The target is a glutaredoxin domain-containing protein from Chloroflexota.

Target sequence: MPNTEQPPADGVAIVYTHPTCGYCVLLKEDLSKDQIEYREIDVSKEPEKWSEVERLSGGDKITPVMVTATGEVEIGYKGIGCNYG

Starting nanobody, numbered sequentially: QVQLQESGGGLVAAGGSLRLSCAASGNIDNLLAMGWYRQAPGKERELVASIYGNGRTDYADSVKGRFTISRDNAKNTVYLAMASLKPEDTAVYYCAAEVVRFDPDNPASAYLETYWGQGTQVTVSS

Predicted structure:
Amino acid sequence: MPNTEQPPADGVAIVYTHPTCGYCVLLKEDLSKDQIEYREIDVSKEPEKWSEVERLSGGDKITPVMVTATGEVEIGYKGIGCNYG
Amino acid sequence: QVQLQESGGGLVAAGGSLRLSCAASGNIDNLLAMGWYRQAPGKERELVASIYGNGRTDYADSVKGRFTISRDNAKNTVYLAMASLKPEDTAVYYCAAEVVRFDPDNPASAYLETYWGQGTQVTVSS
């Protein structure tokens, strides 16, 4: 069941990524094909953002995690991601 | 390699129903999705329905409300329940499985591989 979150204020999806995770590449490719605007947060460069990822995912250090423009939380790329636990 | 075992095709009268099944086996670690495509003579192969590991589904507009895809994760088997069949649904139906593969030297270089079944004929008579 997808989690819900307050929609981003600017209506732009937020994607938490890690550079070693191929699922992040696949998600970004899909978003680009669908012309969906998003802001990327690279947790390897902003490690403090892991706490937000864990909050959104229900406790997991997993990427990708997306908060859609409408506030829906999508964990993983179609249900699959990289765990950094 | 991934093996796909299809069943359930056949001849049915318009307005009738069929249920297709497809079981996946082999190297199915990182199985992203399973689904059904169809190809009528002289037409391109088109997506009919797909289902992902998280239960999310996609349907072609032409089958929404008439076809239902479902999955038994314990058996890695996908089903397509087809109802209210029309002659335009006549086609060879192909099971497909999408698997994520990684470059062995670079795990961040993911790509999709698609495996196909042999196809099963569905014929809807008027």

All structures and binding changes described here are computed predictions, not laboratory measurements.

## Trial 1: N30L and G53R

Engineered into the starting design, N30L in CDR1 and G53R in CDR2 are predicted to loosen binding. One exchanges an amide for a hydrophobic side chain, and the other places a long, charged side chain where there was none. Neither design can be placed reliably on the target, so contacts cannot explain the decline, and the starting design remains the running best.

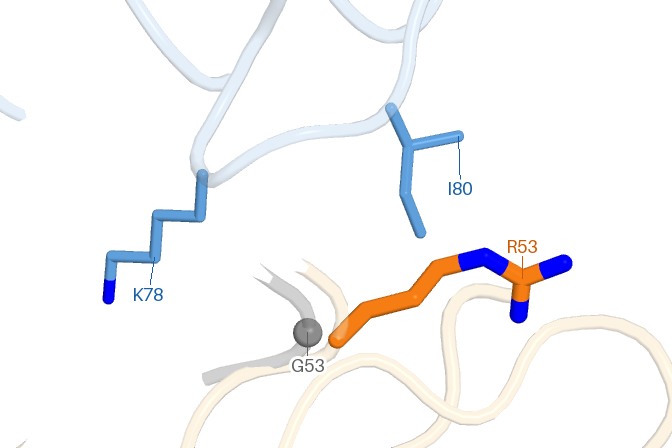
G53R near target K78 and I80, with the old residue in gray, the new side chain in orange and target residues in blue. Only one of the repeated predictions is pictured each time, with dashes for its possible hydrogen bonds; only those that persist from model to model count as bonds in the text.

## Trial 2: N30G and A108D

In this binder, N30G and A108D greatly boost predicted binding. The nanobody now adopts a well-defined pose, in which G30 grazes target Y23 and I80 while D108, in CDR3, grazes target V25. Such light contacts hardly account for the gain. Glycine may allow CDR1 a more suitable conformation, but the two effects cannot be separated, and both substitutions are carried forward.

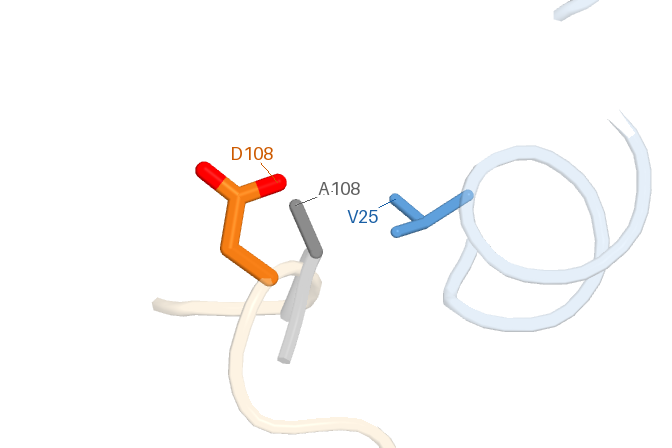
A108D beside target V25, with the earlier binder superimposed on the new pose.

## Trial 3: P107T

Compared with the running best, P107T is computed to bind far more weakly. The proline in CDR3 rests against target T20, whereas the threonine variant has no reliable placement. Because proline restricts the backbone, it probably shapes the loop as well as supplying a contact, and it is retained.

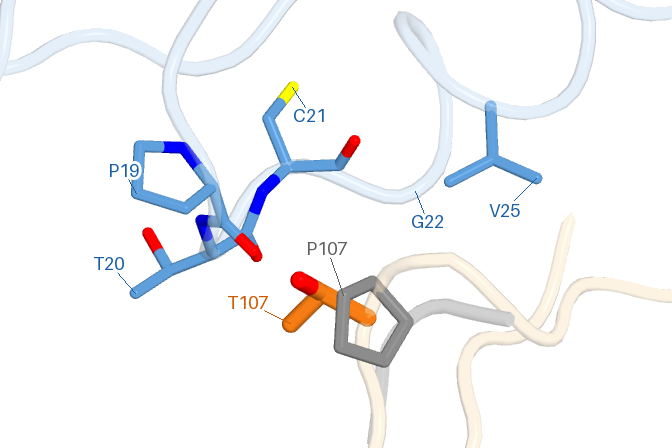
P107T overlaid on the earlier pose, near target P19, T20, C21, G22 and V25.

## Trial 4: G30I, F102I and P107K

The variant carrying G30I, F102I and P107K is expected to lose much of its affinity. It adds bulk near target Y23 and I80, removes the CDR3 aromatic ring that lies against target C21, G22, Y23 and C82, and replaces the proline at target T20. No dependable pose remains, and the variant is discarded. The previous trial suggests that losing the proline could be sufficient.

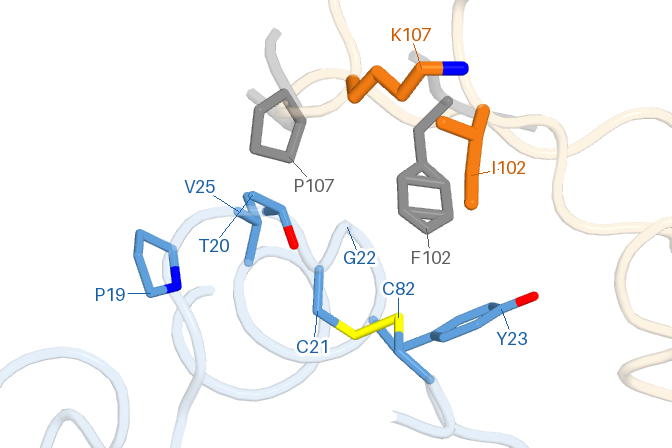
F102I and P107K overlaid on the earlier pose, near target P19 to Y23, V25 and C82.

## Trial 5: F102Q

For F102Q, the prediction is much weaker binding. Glutamine forms hydrogen bonds to the backbone of target P19 and G22 and lies against T20, C21 and G22, but gives up the ring's contacts with Y23 and C82. Elsewhere, the backbones of binder G30 and L31 gain hydrogen bonds to target Y23, binder V100 meets target G22, and binder P107 leaves target T20. The added polar contacts apparently cannot replace aromatic packing, so F102 stays.

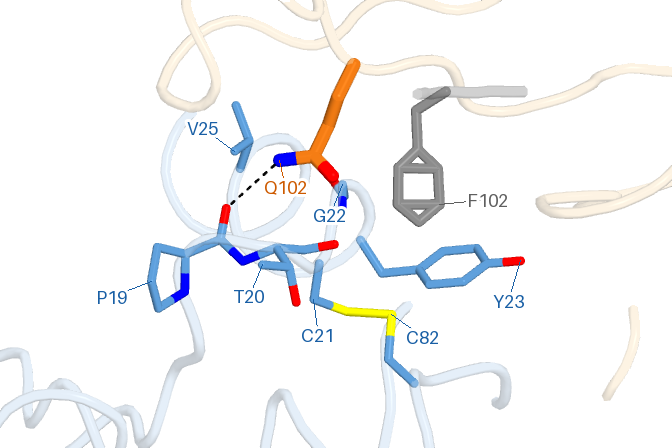
F102Q among target P19 to Y23, V25 and C82.

## Trial 6: G30N, L32I and P107G

Introduced into the running best, G30N, L32I and P107G sharply loosen modelled binding. Beforehand, L32 in CDR1 sits against target Y77 and K78, G30 skims target Y23 and I80, and P107 meets target T20. Afterwards the pose is uncertain. Restoring the asparagine and exchanging a rigid proline for flexible glycine are both plausible causes, and none of the three substitutions is kept.

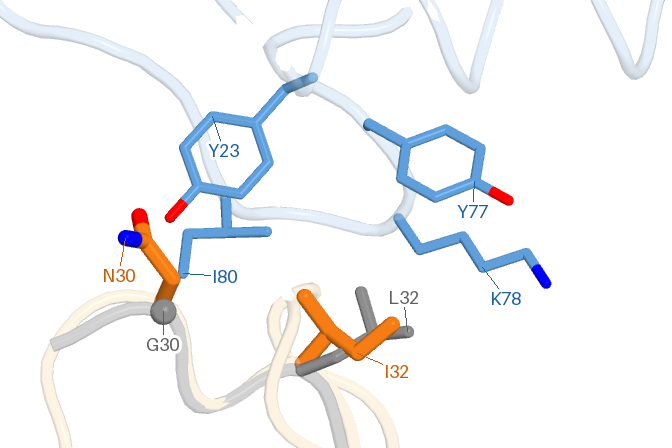
L32I and G30N overlaid on the earlier pose, near target Y23, Y77, K78 and I80.

## Trial 7: L31F

In this binder, L31F reduces predicted binding. Leucine and phenylalanine alike make only glancing contact with target I80, so the larger ring gains no packing from this CDR1 position. The contacts do not reveal why it does worse, and L31 is retained.

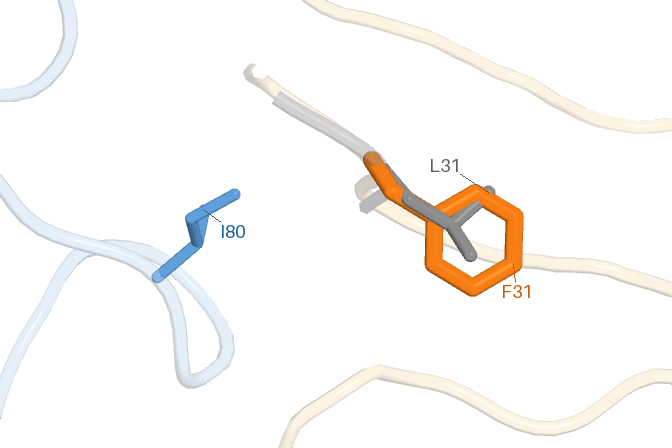
L31F beside target I80.

## Trial 8: L32I, F102W and N106Y

Relative to the running best, L32I, F102W and N106Y together improve computed binding. I32 keeps the contact with target Y77 and trades K78 for I80. W102 presents a broader ring to the same target C21, G22, Y23 and C82, while position 106 in CDR3 has no persistent contact before or after. Binder V100 also gains packing against target Y77, and binder A110 against target V25. The pattern suggests a closer hydrophobic fit, although no single substitution can be credited. All three enter the running best.

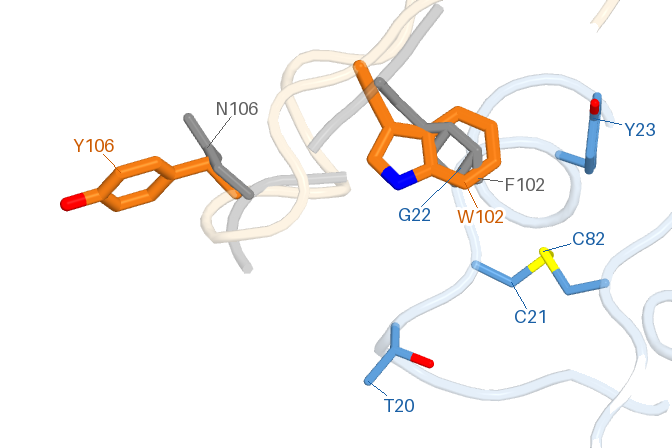
F102W and N106Y, with target T20 to Y23 and C82.

## Trial 9: Y52Q

The Y52Q variant is expected to gain affinity. Both side chains lie against target K78 from CDR2, but with glutamine present, binder I32 also reaches that lysine. The slimmer, more flexible residue may leave K78 room to settle between the two loops. Y52Q is carried forward.

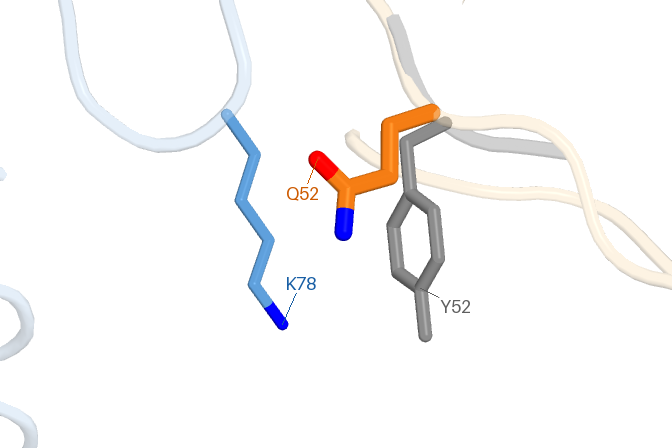
Y52Q beside target K78.

## Trial 10: G30N, W102P and D108G

For G30N, W102P and D108G, the predicted result is much poorer binding. The tryptophan's packing against target C21, G22, Y23 and C82 is removed, the light contacts of G30 with target Y23 and D108 with target V25 are no longer defined, and no reliable pose emerges. Loss of the ring is a likely contributor, though proline and glycine could also reshape CDR3. The variant is set aside.

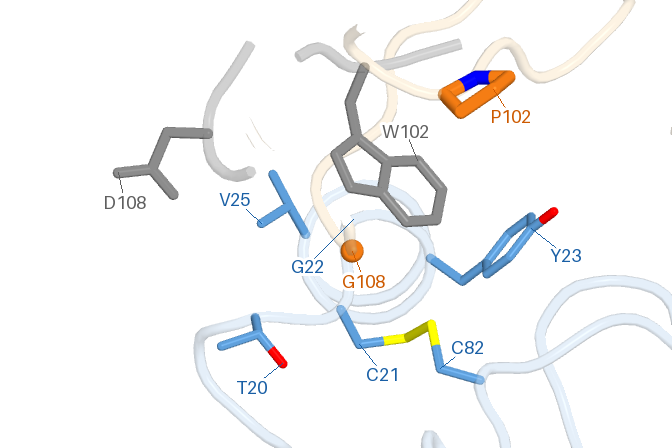
W102P and D108G, with target T20 to Y23, V25 and C82.

## Trial 11: D29S

Engineered into the running best, D29S is predicted to preserve binding. Neither residue makes a lasting contact from this CDR1 position, which suggests that its negative charge matters little. The running best keeps D29.

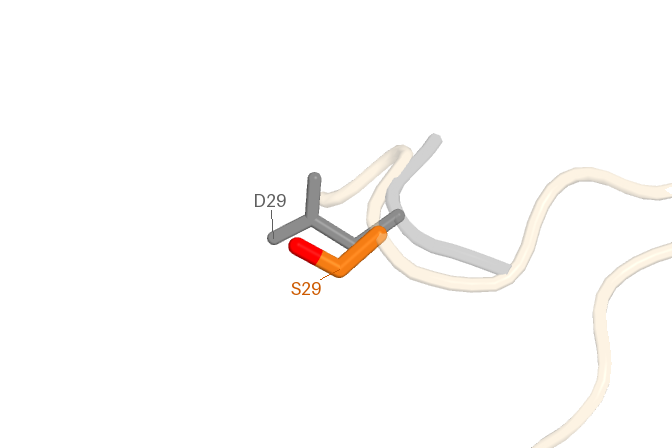
D29S, with no target residue close enough to be drawn.

## Trial 12: I32L, Q52Y and W102F

In this binder, the reversions I32L, Q52Y and W102F greatly reduce modelled binding. Positions 52 and 102 keep their partners, but residue 32 loses target I80, binder V100 loses target Y77, and binder A110 loses target V25. Since Y106 is still present, it appears unable to sustain the earlier gains alone. The running best retains I32, Q52 and W102.

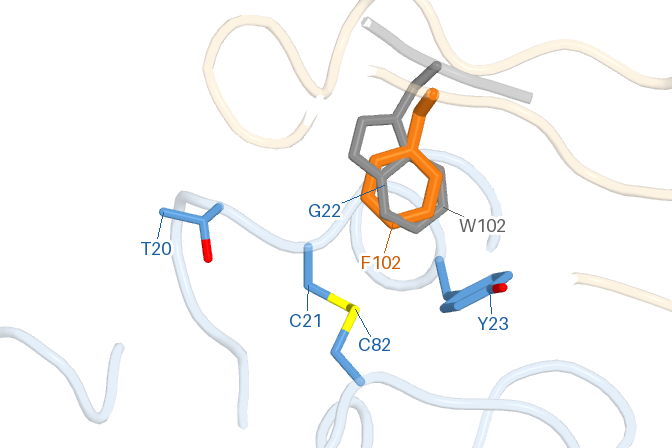
W102F among target T20 to Y23 and C82.

## Trial 13: N54R

Set against the running best, N54R is about equivalent in computed binding. N54 in CDR2 lies against target K78 and shares a backbone hydrogen bond with it, whereas arginine rests on target I75 and G79 instead. The new packing may offset the lost contacts, and N54 stays.

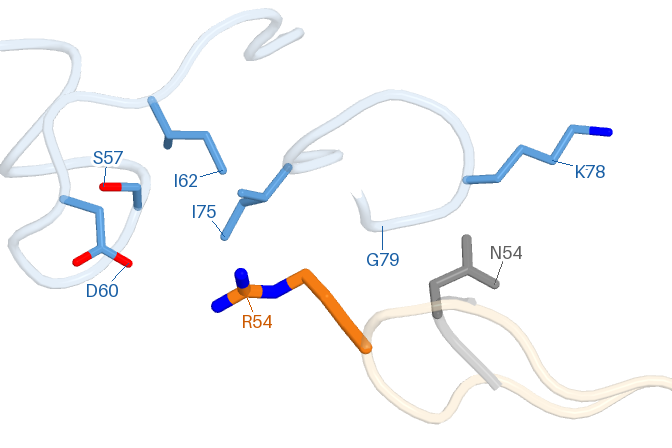
N54R, with target S57, D60, I62, I75, K78 and G79.

## Trial 14: L31I, I32F and A110L

The variant with L31I, I32F and A110L is expected to suffer a large loss of affinity. Residue 31 still grazes target I80, and L110 in CDR3 meets target G22, V25 and L26 as alanine did. F32, however, loses target Y77 and only brushes K78 and I80. Binder V100 also leaves target Y77, although W102 gains a hydrogen bond to the backbone of target T20. Added bulk at 32 or 110 may prevent close seating, and the substitutions are dropped.

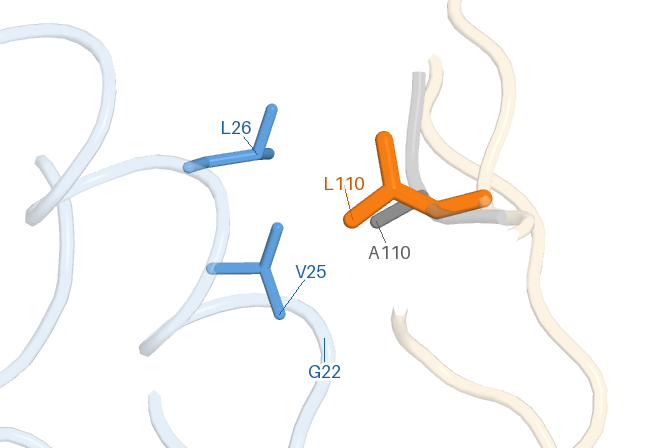
A110L beside target G22, V25 and L26.

## Trial 15: D108L

For D108L, the prediction is little change in binding. Leucine turns a marginal contact with target V25 into fuller packing, and binder L112 gains contact with target L26. The extra hydrophobic contact brings no evident benefit, and the charge seems dispensable. D108 remains.

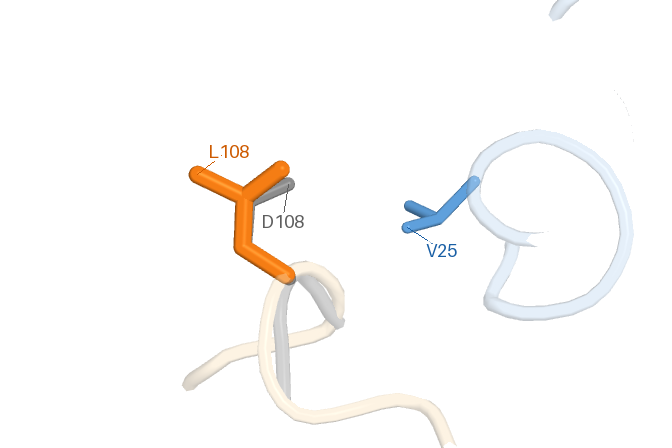
D108L beside target V25.

## Trial 16: D29S and V100A

Introduced into the running best, D29S and V100A roughly preserve predicted binding. S29 now skims target Y23. In CDR3, the shorter A100 keeps target Y23 but loses L26 and Y77, while binder L112 picks up target L26 and binder I32 loses target K78. The interface may compensate by redistributing its packing, and neither substitution is adopted.

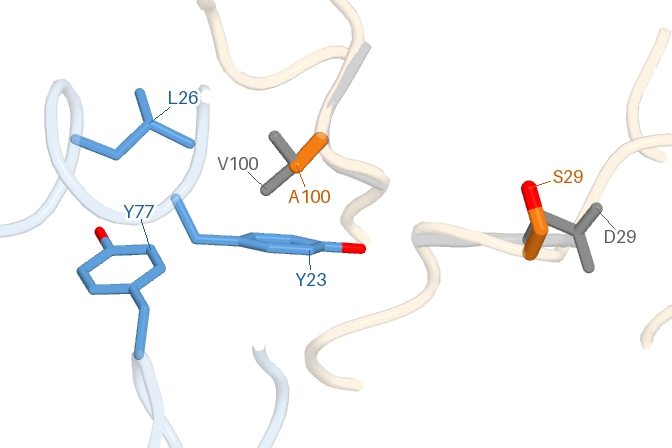
V100A and D29S, with target Y23, L26 and Y77.

## The resulting design

The best design overall comes from trial 9. It carries N30G, L32I, Y52Q, F102W, N106Y and A108D, and is predicted to bind far better than the starting nanobody, in a well-defined pose.

Final sequence: QVQLQESGGGLVAAGGSLRLSCAASGNIDGLIAMGWYRQAPGKERELVASIQGNGRTDYADSVKGRFTISRDNAKNTVYLAMASLKPEDTAVYYCAAEVVRWDPDYPDSAYLETYWGQGTQVTVSS

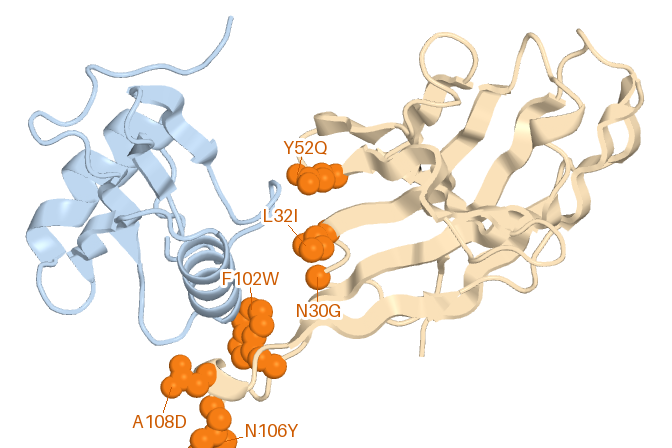
The final complex, with the target in pale blue, the binder in pale orange and side chains that differ from the start as orange spheres.

The predictions favor a binder that engages two target segments. Against target T20 to L26 and nearby C82, they favor a CDR3 with a large aromatic residue at 102, proline at 107 and probably a small residue at 110, supported by valine or alanine at 100. Against target Y77 to I80, they favor isoleucine at 32 with glutamine at 52. There, binder G53 and N54 form backbone hydrogen bonds with target K78, and binder R56 forms a salt bridge with target E74.

Binder positions 29, 54 and 108 tolerate the single substitutions tried, and glycine at 30 accompanies every improved design, although its effect is never isolated. The predictions argue against replacing P107, removing the ring at 102 even in exchange for hydrogen bonds, placing phenylalanine at 31, or enlarging 32 and 110 together.